Mutating a minibinder against a CRP-like protein

The surface this binder covers on the CRP-like cAMP-binding protein from Dichotomicrobium thermohalophilum takes in an N-terminal helix, several strands and loops, and helices nearer the C-terminus. It mixes greasy patches with polar and positively charged side chains.

Target: MSAKDHVGWRSLFLRRLGSVSPLSEGAASLVGELKCLGRTLPPDAEIRADAGTMAVVAWGSAYRYRMLADGRRVVFDVLLPGDLIELATPAMESDLAAAASNKLDLVFVREAQLKRLSEANPEFGKAIAMTTQADSLRLMAHVMRLSRLTAYERVAHFLLEIHDRLNVIGLAPNGRFQMPINQIVLSDALGMTRFHVNRTLRRLRTDGWVELNQQVVHLRDAEALADLCEYKRWHPVA

Starting binder, 80 residues: ELTLPELAKLMLKAWSSGDDDAFRKLYAEAIEKQSSGSSPYDFFGGDDDDDDDDDDEEDKEAKEEVEAFFSEIRKALFEA

The two are predicted to dock like this:
Amino acid sequence: MSAKDHVGWRSLFLRRLGSVSPLSEGAASLVGELKCLGRTLPPDAEIRADAGTMAVVAWGSAYRYRMLADGRRVVFDVLLPGDLIELATPAMESDLAAAASNKLDLVFVREAQLKRLSEANPEFGKAIAMTTQADSLRLMAHVMRLSRLTAYERVAHFLLEIHDRLNVIGLAPNGRFQMPINQIVLSDALGMTRFHVNRTLRRLRTDGWVELNQQVVHLRDAEALADLCEYKRWHPVA
Amino acid sequence: ELTLPELAKLMLKAWSSGDDDAFRKLYAEAIEKQSSGSSPYDFFGGDDDDDDDDDDEEDKEAKEEVEAFFSEIRKALFEA
């Protein structure tokens, strides 16, 4: 009960969990019991942890990526405040890595501790499991984005996804959010050159969809933009 | 009207005390103020900063204010 009143990362984590699975106050209080170790990383620093360790993004952002043999980078997803990260995959570990996008604050938590709490409270355990399902659905949407959308639609769709993921934790008020990645990372996420990303962002701005000022993105009419680019704003889970 | 440094101080107090509603209201005010500024800086645009050399001190002060806010948040995160 104690620590949640004084540490904001637990509130962001709870909102993230609650966005995919309803939590009673009893289940929510278990986040207050998590023992953790904090760490701050500079931009582009690789996130490393021992086996059996998971992380929660406390503030800032990160991205998961792979380097191809010819030096090209593929960015698979972006990690936002409140996100739970599994850093090691036993049998499928390969070239997958994660790095800070900006100055990143992480909280490291033992996987065994999460497992113990999940076994003690099935509601909490369901919420943890549902984050994996949400990640899977998001990756399927990313496949559609890369395979079927035009460059214009790709950028719009991506901005809407980031908006909605921040909005469910209270970090996108009135359609405004801090952009979590720079143009280089964005270009590698969308399979576009930096020039093409830059030009596409300017078109979105000229067309009246997006304002960009001091790292803040403002989506002027998110619903209309969602219709334009096949974005699904919401999918009920309860 | 509150400045970004004043908002950052209030946000940190709300963050540290676990006052989620206060934090959200203050954050909304801060991000709108940041997004509505008349700064020539556009992080996403291919337009480079339009700032003159004469504006270096203003940019440095603004960056320091933002860094101070996040530094305070980090301190609150790591309480024993």

Every structure and binding outcome here comes from a prediction model, and none is measured. Each variant mutates the template, meaning the best binder so far.

Should we expect F44->Y/R74->Y/L77->I to change binding? Result: predicted binding stays about the same. Binder loop residue 44 largely withdraws from target M179, L201 and L212, and residue 77 leaves target A58. Residue 74 trades a salt bridge with target D105 for a hydrogen bond to T40.

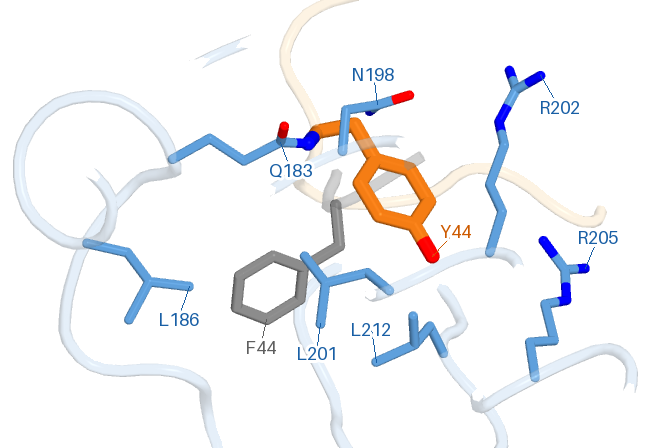
F44->Y near target Q183, N198 and L201, with the old side chain gray, the new one orange and target residues blue. Only one of the repeated predictions is pictured each time, with dashes for its possible hydrogen bonds; some don't hold up in repeat predictions, and the text doesn't count them.

Does D20->E weaken or strengthen the grip? Result: neither, in the model. In helix 2, binder D20 hydrogen-bonds to target S11 and pairs with R15. Glutamate keeps the charge, but this variant's pose is too uncertain to show whether those links survive.

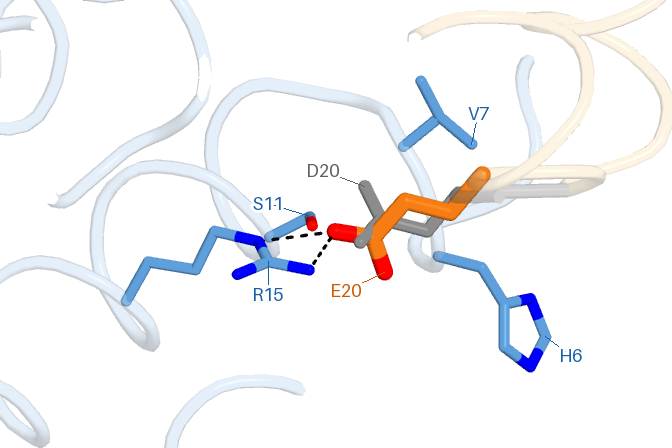
D20->E near target S11 and R15.

How does D49->E compare with the template? Result: it probably matches it. Neither acid makes lasting contact with the target from this binder loop.

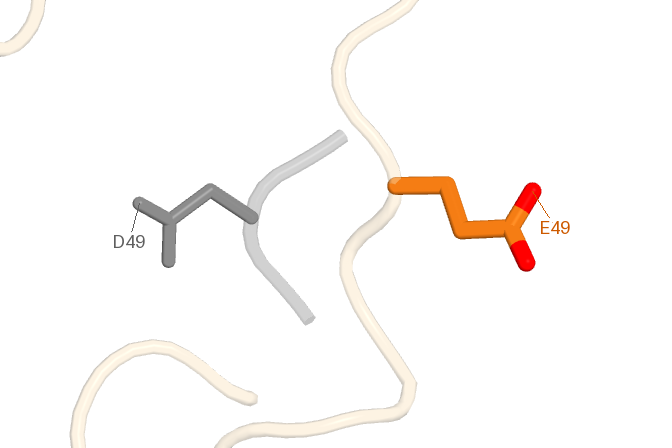
D49->E, with the old binder laid onto the new pose and no target residue close enough to draw.

Is S39->R worth pursuing? Result: not for binding, which is predicted to be about level. Serine and arginine alike only graze target N213 and Q214, so the added charge finds no partner.

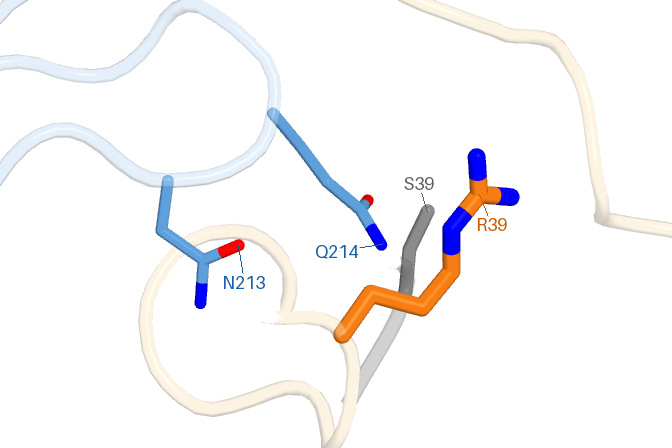
S39->R beside target N213 and Q214.

What happens to predicted affinity with S36->N/Y41->T/G45->Y? Result: it holds steady. Binder N36 brushes target R176, residue 41 loses its faint touch on target Q214, and binder Y45 makes a backbone hydrogen bond to target N198. The template stays.

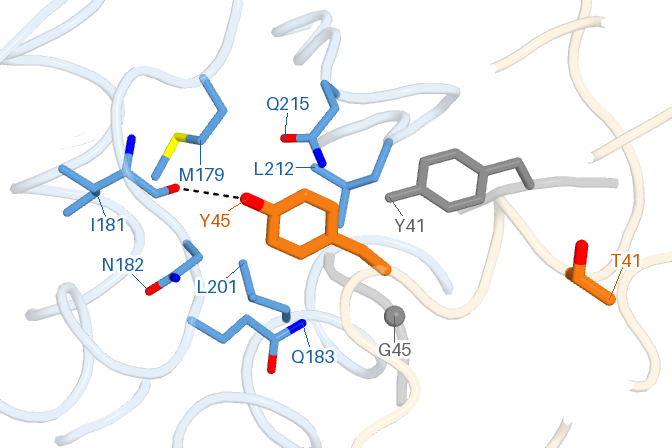
G45->Y and Y41->T near target Q183, L201, L212 and Q215.

Will E32->P/D42->E leave binding intact? Result: roughly intact, by prediction. Binder E32 rests against target R176, while D42 has no regular partner. Proline can disrupt a helix, but this variant cannot be placed reliably enough to judge that.

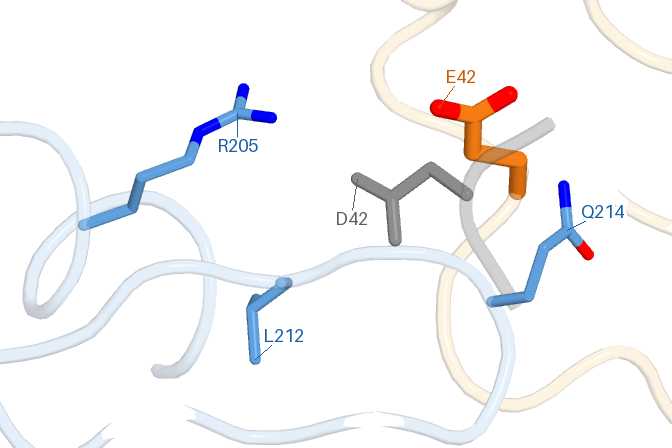
D42->E near target R205, L212 and Q214.

Does S16->N/Y27->D tighten or loosen the hold? Result: it is predicted to loosen it. Binder S16 has no steady contact, but Y27 in helix 2 lies against target W59, L171 and P173. Putting a small acid on that greasy patch is the likelier cause, though the mutations come together and the new pose is uncertain.

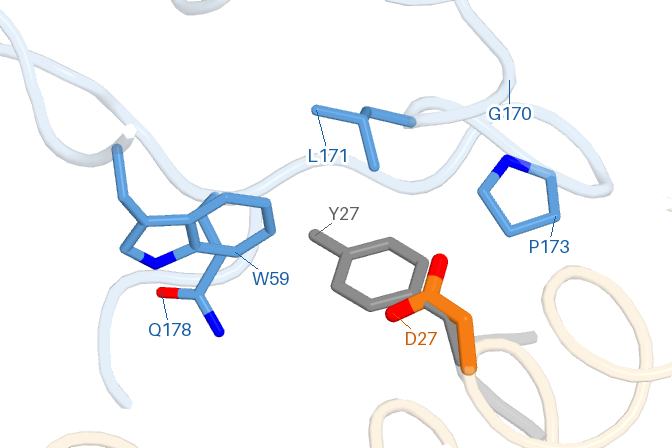
Y27->D near target W59, L171 and P173, with the variant laid onto the earlier design's pose.

How does R24->Y/G45->L measure up? Result: it probably outperforms the template. Binder R24 in helix 2 sits close to target R15, positive against positive. Tyrosine removes that repulsion, hydrogen-bonds to target S11 and nestles against L12, R15, G170 and L171. Binder L45 also leans on target R202, so either mutation could contribute. Both enter the template.

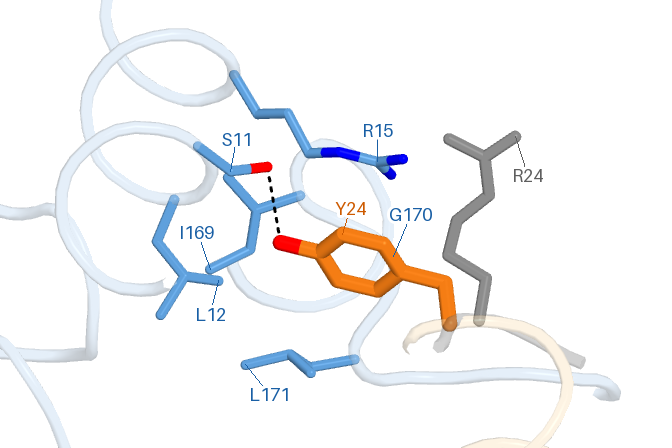
R24->Y among target S11, L12, R15, G170 and L171.

Is G46->D worth keeping for binding? Result: no, the prediction hardly moves. This binder loop position has no steady target contact before or after, although the salt bridge from binder D20 to target R15 drops out.

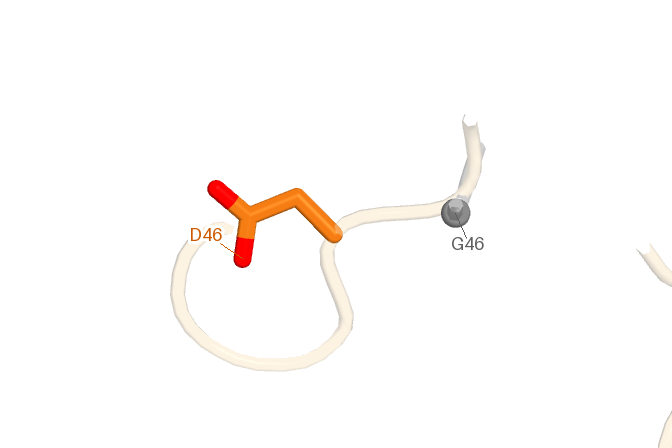
G46->D, with the old binder laid onto the new pose and no target residue within drawing range.

Where does F44->Y/F70->H/S71->D take predicted affinity? Result: it rises. Binder residue 44 stays on target L201, exchanging M179 and Q183 for L212 and a backbone hydrogen bond to N198. In helix 3, residue 70 moves from target Q178 to touch and hydrogen-bond with W59, while binder D71 gains a salt bridge to target K103. These polar pairings plausibly help, but no mutation is isolated. All three join the template.

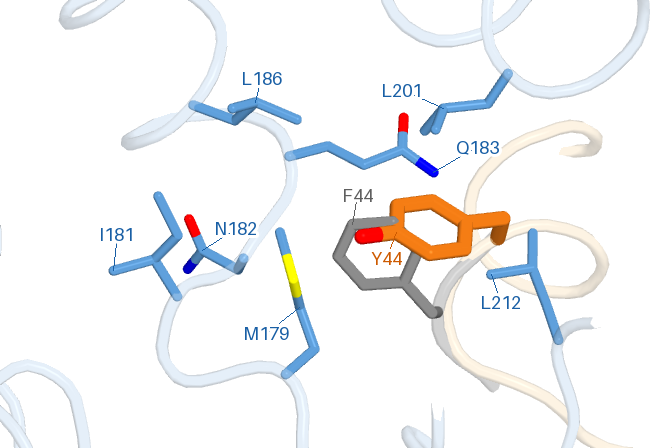
F44->Y near target M179, Q183, L201 and L212.

Should Q34->Y/H70->Y/F78->M alter binding? Result: yes, predicted binding is far worse. The template has binder Q34 against target V216, H70 bonded to target W59, and F78 among target W9, G38, A58, D105 and V107. Bulkier rings may crowd the first two sites, and methionine may fill the third poorly. With no trustworthy pose, the cause stays open.

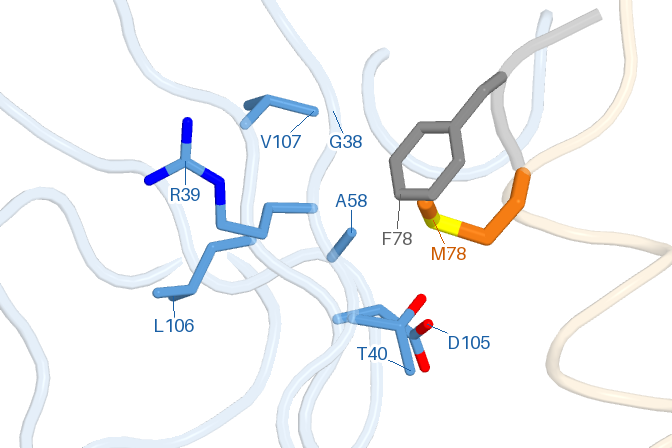
F78->M near target G38, A58, D105 and V107, with the variant laid onto the earlier design's pose.

Does G18->A/S36->A weaken or strengthen the grip? Result: it weakens it in the model. Binder A18 gains packing on target A3, and residue 36 still has no steady contact. Elsewhere, binder W15 leaves target L12 and binder S35 stops packing on target R176. The loop may need glycine's flexibility, but the contacts offer no clear explanation.

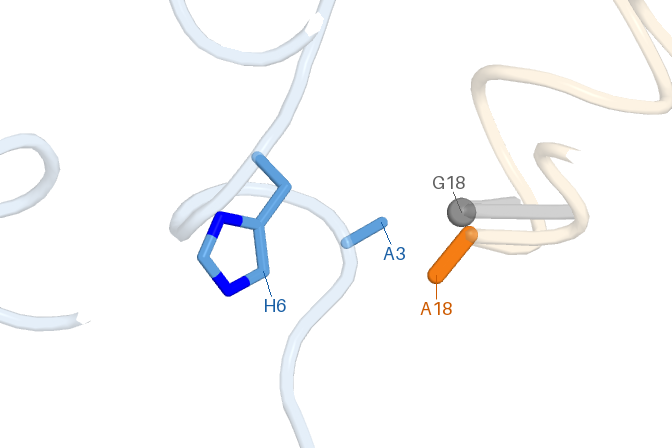
G18->A beside target A3 and H6.

How does F78->V fare against the template? Result: it probably underperforms. At the end of binder helix 3, phenylalanine reaches target W9, G38, A58, D105 and V107. Valine holds none of these contacts, which suggests that the site needs a large side chain.

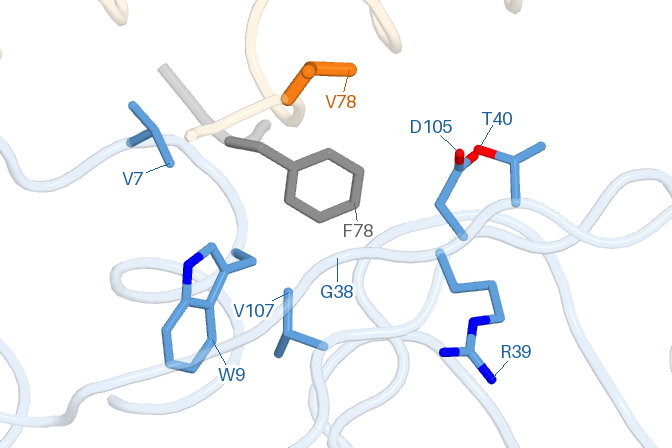
F78->V near target W9, G38, D105 and V107.

Is Y44->L worth pursuing? Result: not for binding, with little predicted change. Leucine still lies against target L201 and L212, and the backbone hydrogen bond switches from target N198 to Q183. An aromatic ring appears optional here, and the template keeps tyrosine.

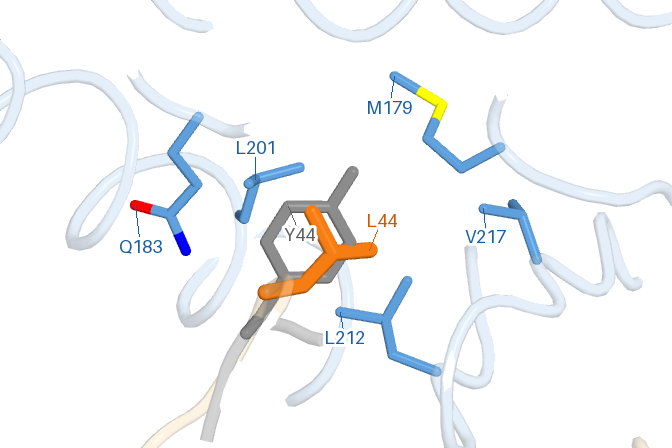
Y44->L near target Q183, L201 and L212.

What does L77->V do to predicted affinity? Result: it goes up. Valine retains leucine's packing on target A58, W59 and D105 and adds a backbone-to-backbone hydrogen bond with target W9, while the one from binder A76 to target G8 disappears. The shorter side chain may let helix 3 settle closer. V77 goes into the template.

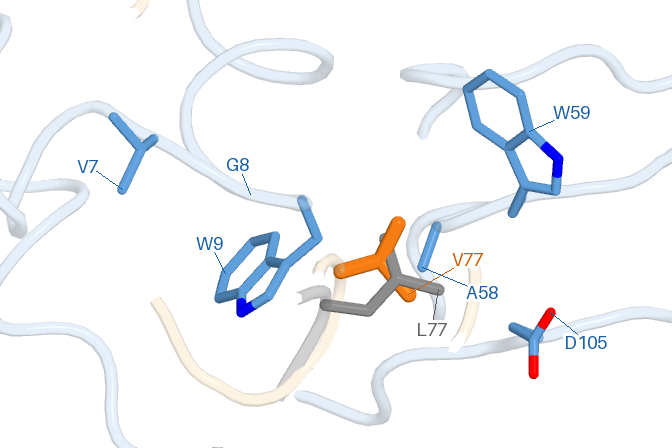
L77->V among target W9, A58, W59 and D105.

Will A76->L preserve binding or change it? Result: it changes it, with a large predicted loss. Binder A76 grazes target G8, and leucine only skims H6, V7 and G8. Binder V77 loses its backbone bond to target W9, and binder F23 leaves target W59. The added bulk may push helix 3 out of position.

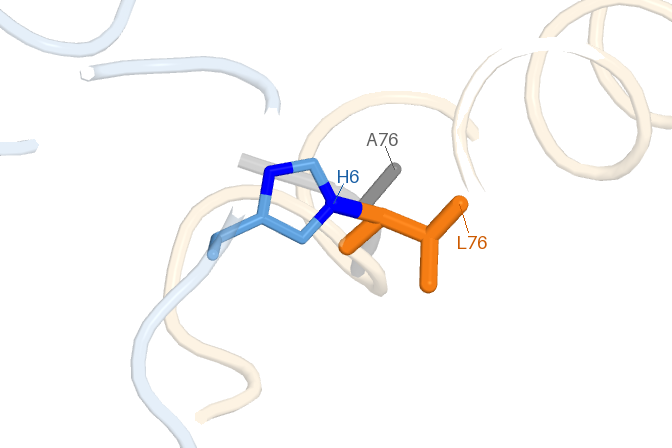
A76->L beside target H6.

The best design overall carries R24->Y/F44->Y/G45->L/F70->H/S71->D/L77->V. It is predicted to bind far better than the starting binder, with a confidently modelled interface.

Final binder: ELTLPELAKLMLKAWSSGDDDAFYKLYAEAIEKQSSGSSPYDFYLGDDDDDDDDDDEEDKEAKEEVEAFHDEIRKAVFEA

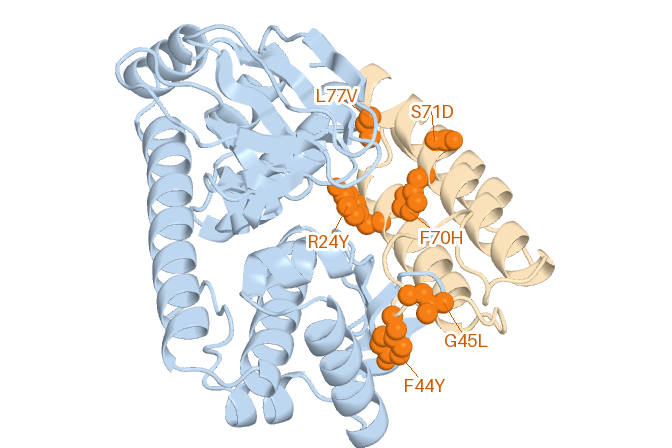
The final complex, with the target pale blue, the binder pale orange and side chains that differ from the start as orange spheres.

The predictions favor a nonpolar face against target L12, W59, L171, P173 and V216, supplied by binder W15, F23, Y24, Y27 and I31. An uncharged aromatic at binder position 24 appears to suit the area around target R15, which pairs with binder D20. In the binder loop, F43 and Y44 cover target L201 and L212, and leucine also serves at 44.

Along binder helix 3, the favored arrangement has H70 hydrogen-bonding to target W59 and Q178, D71 pairing with target K103, and R74 pairing with target D105. Size seems to matter at the helix's end, where the predictions prefer small alanine at 76, compact valine at 77 and large phenylalanine at 78.

They argue against enlarging binder residue 76 or shrinking 78 and, less certainly, against an acid at 27, alanine at 18 or tyrosines at 34 and 70. The charged substitutions tried at loop positions 39, 46 and 49 bring no predicted gain.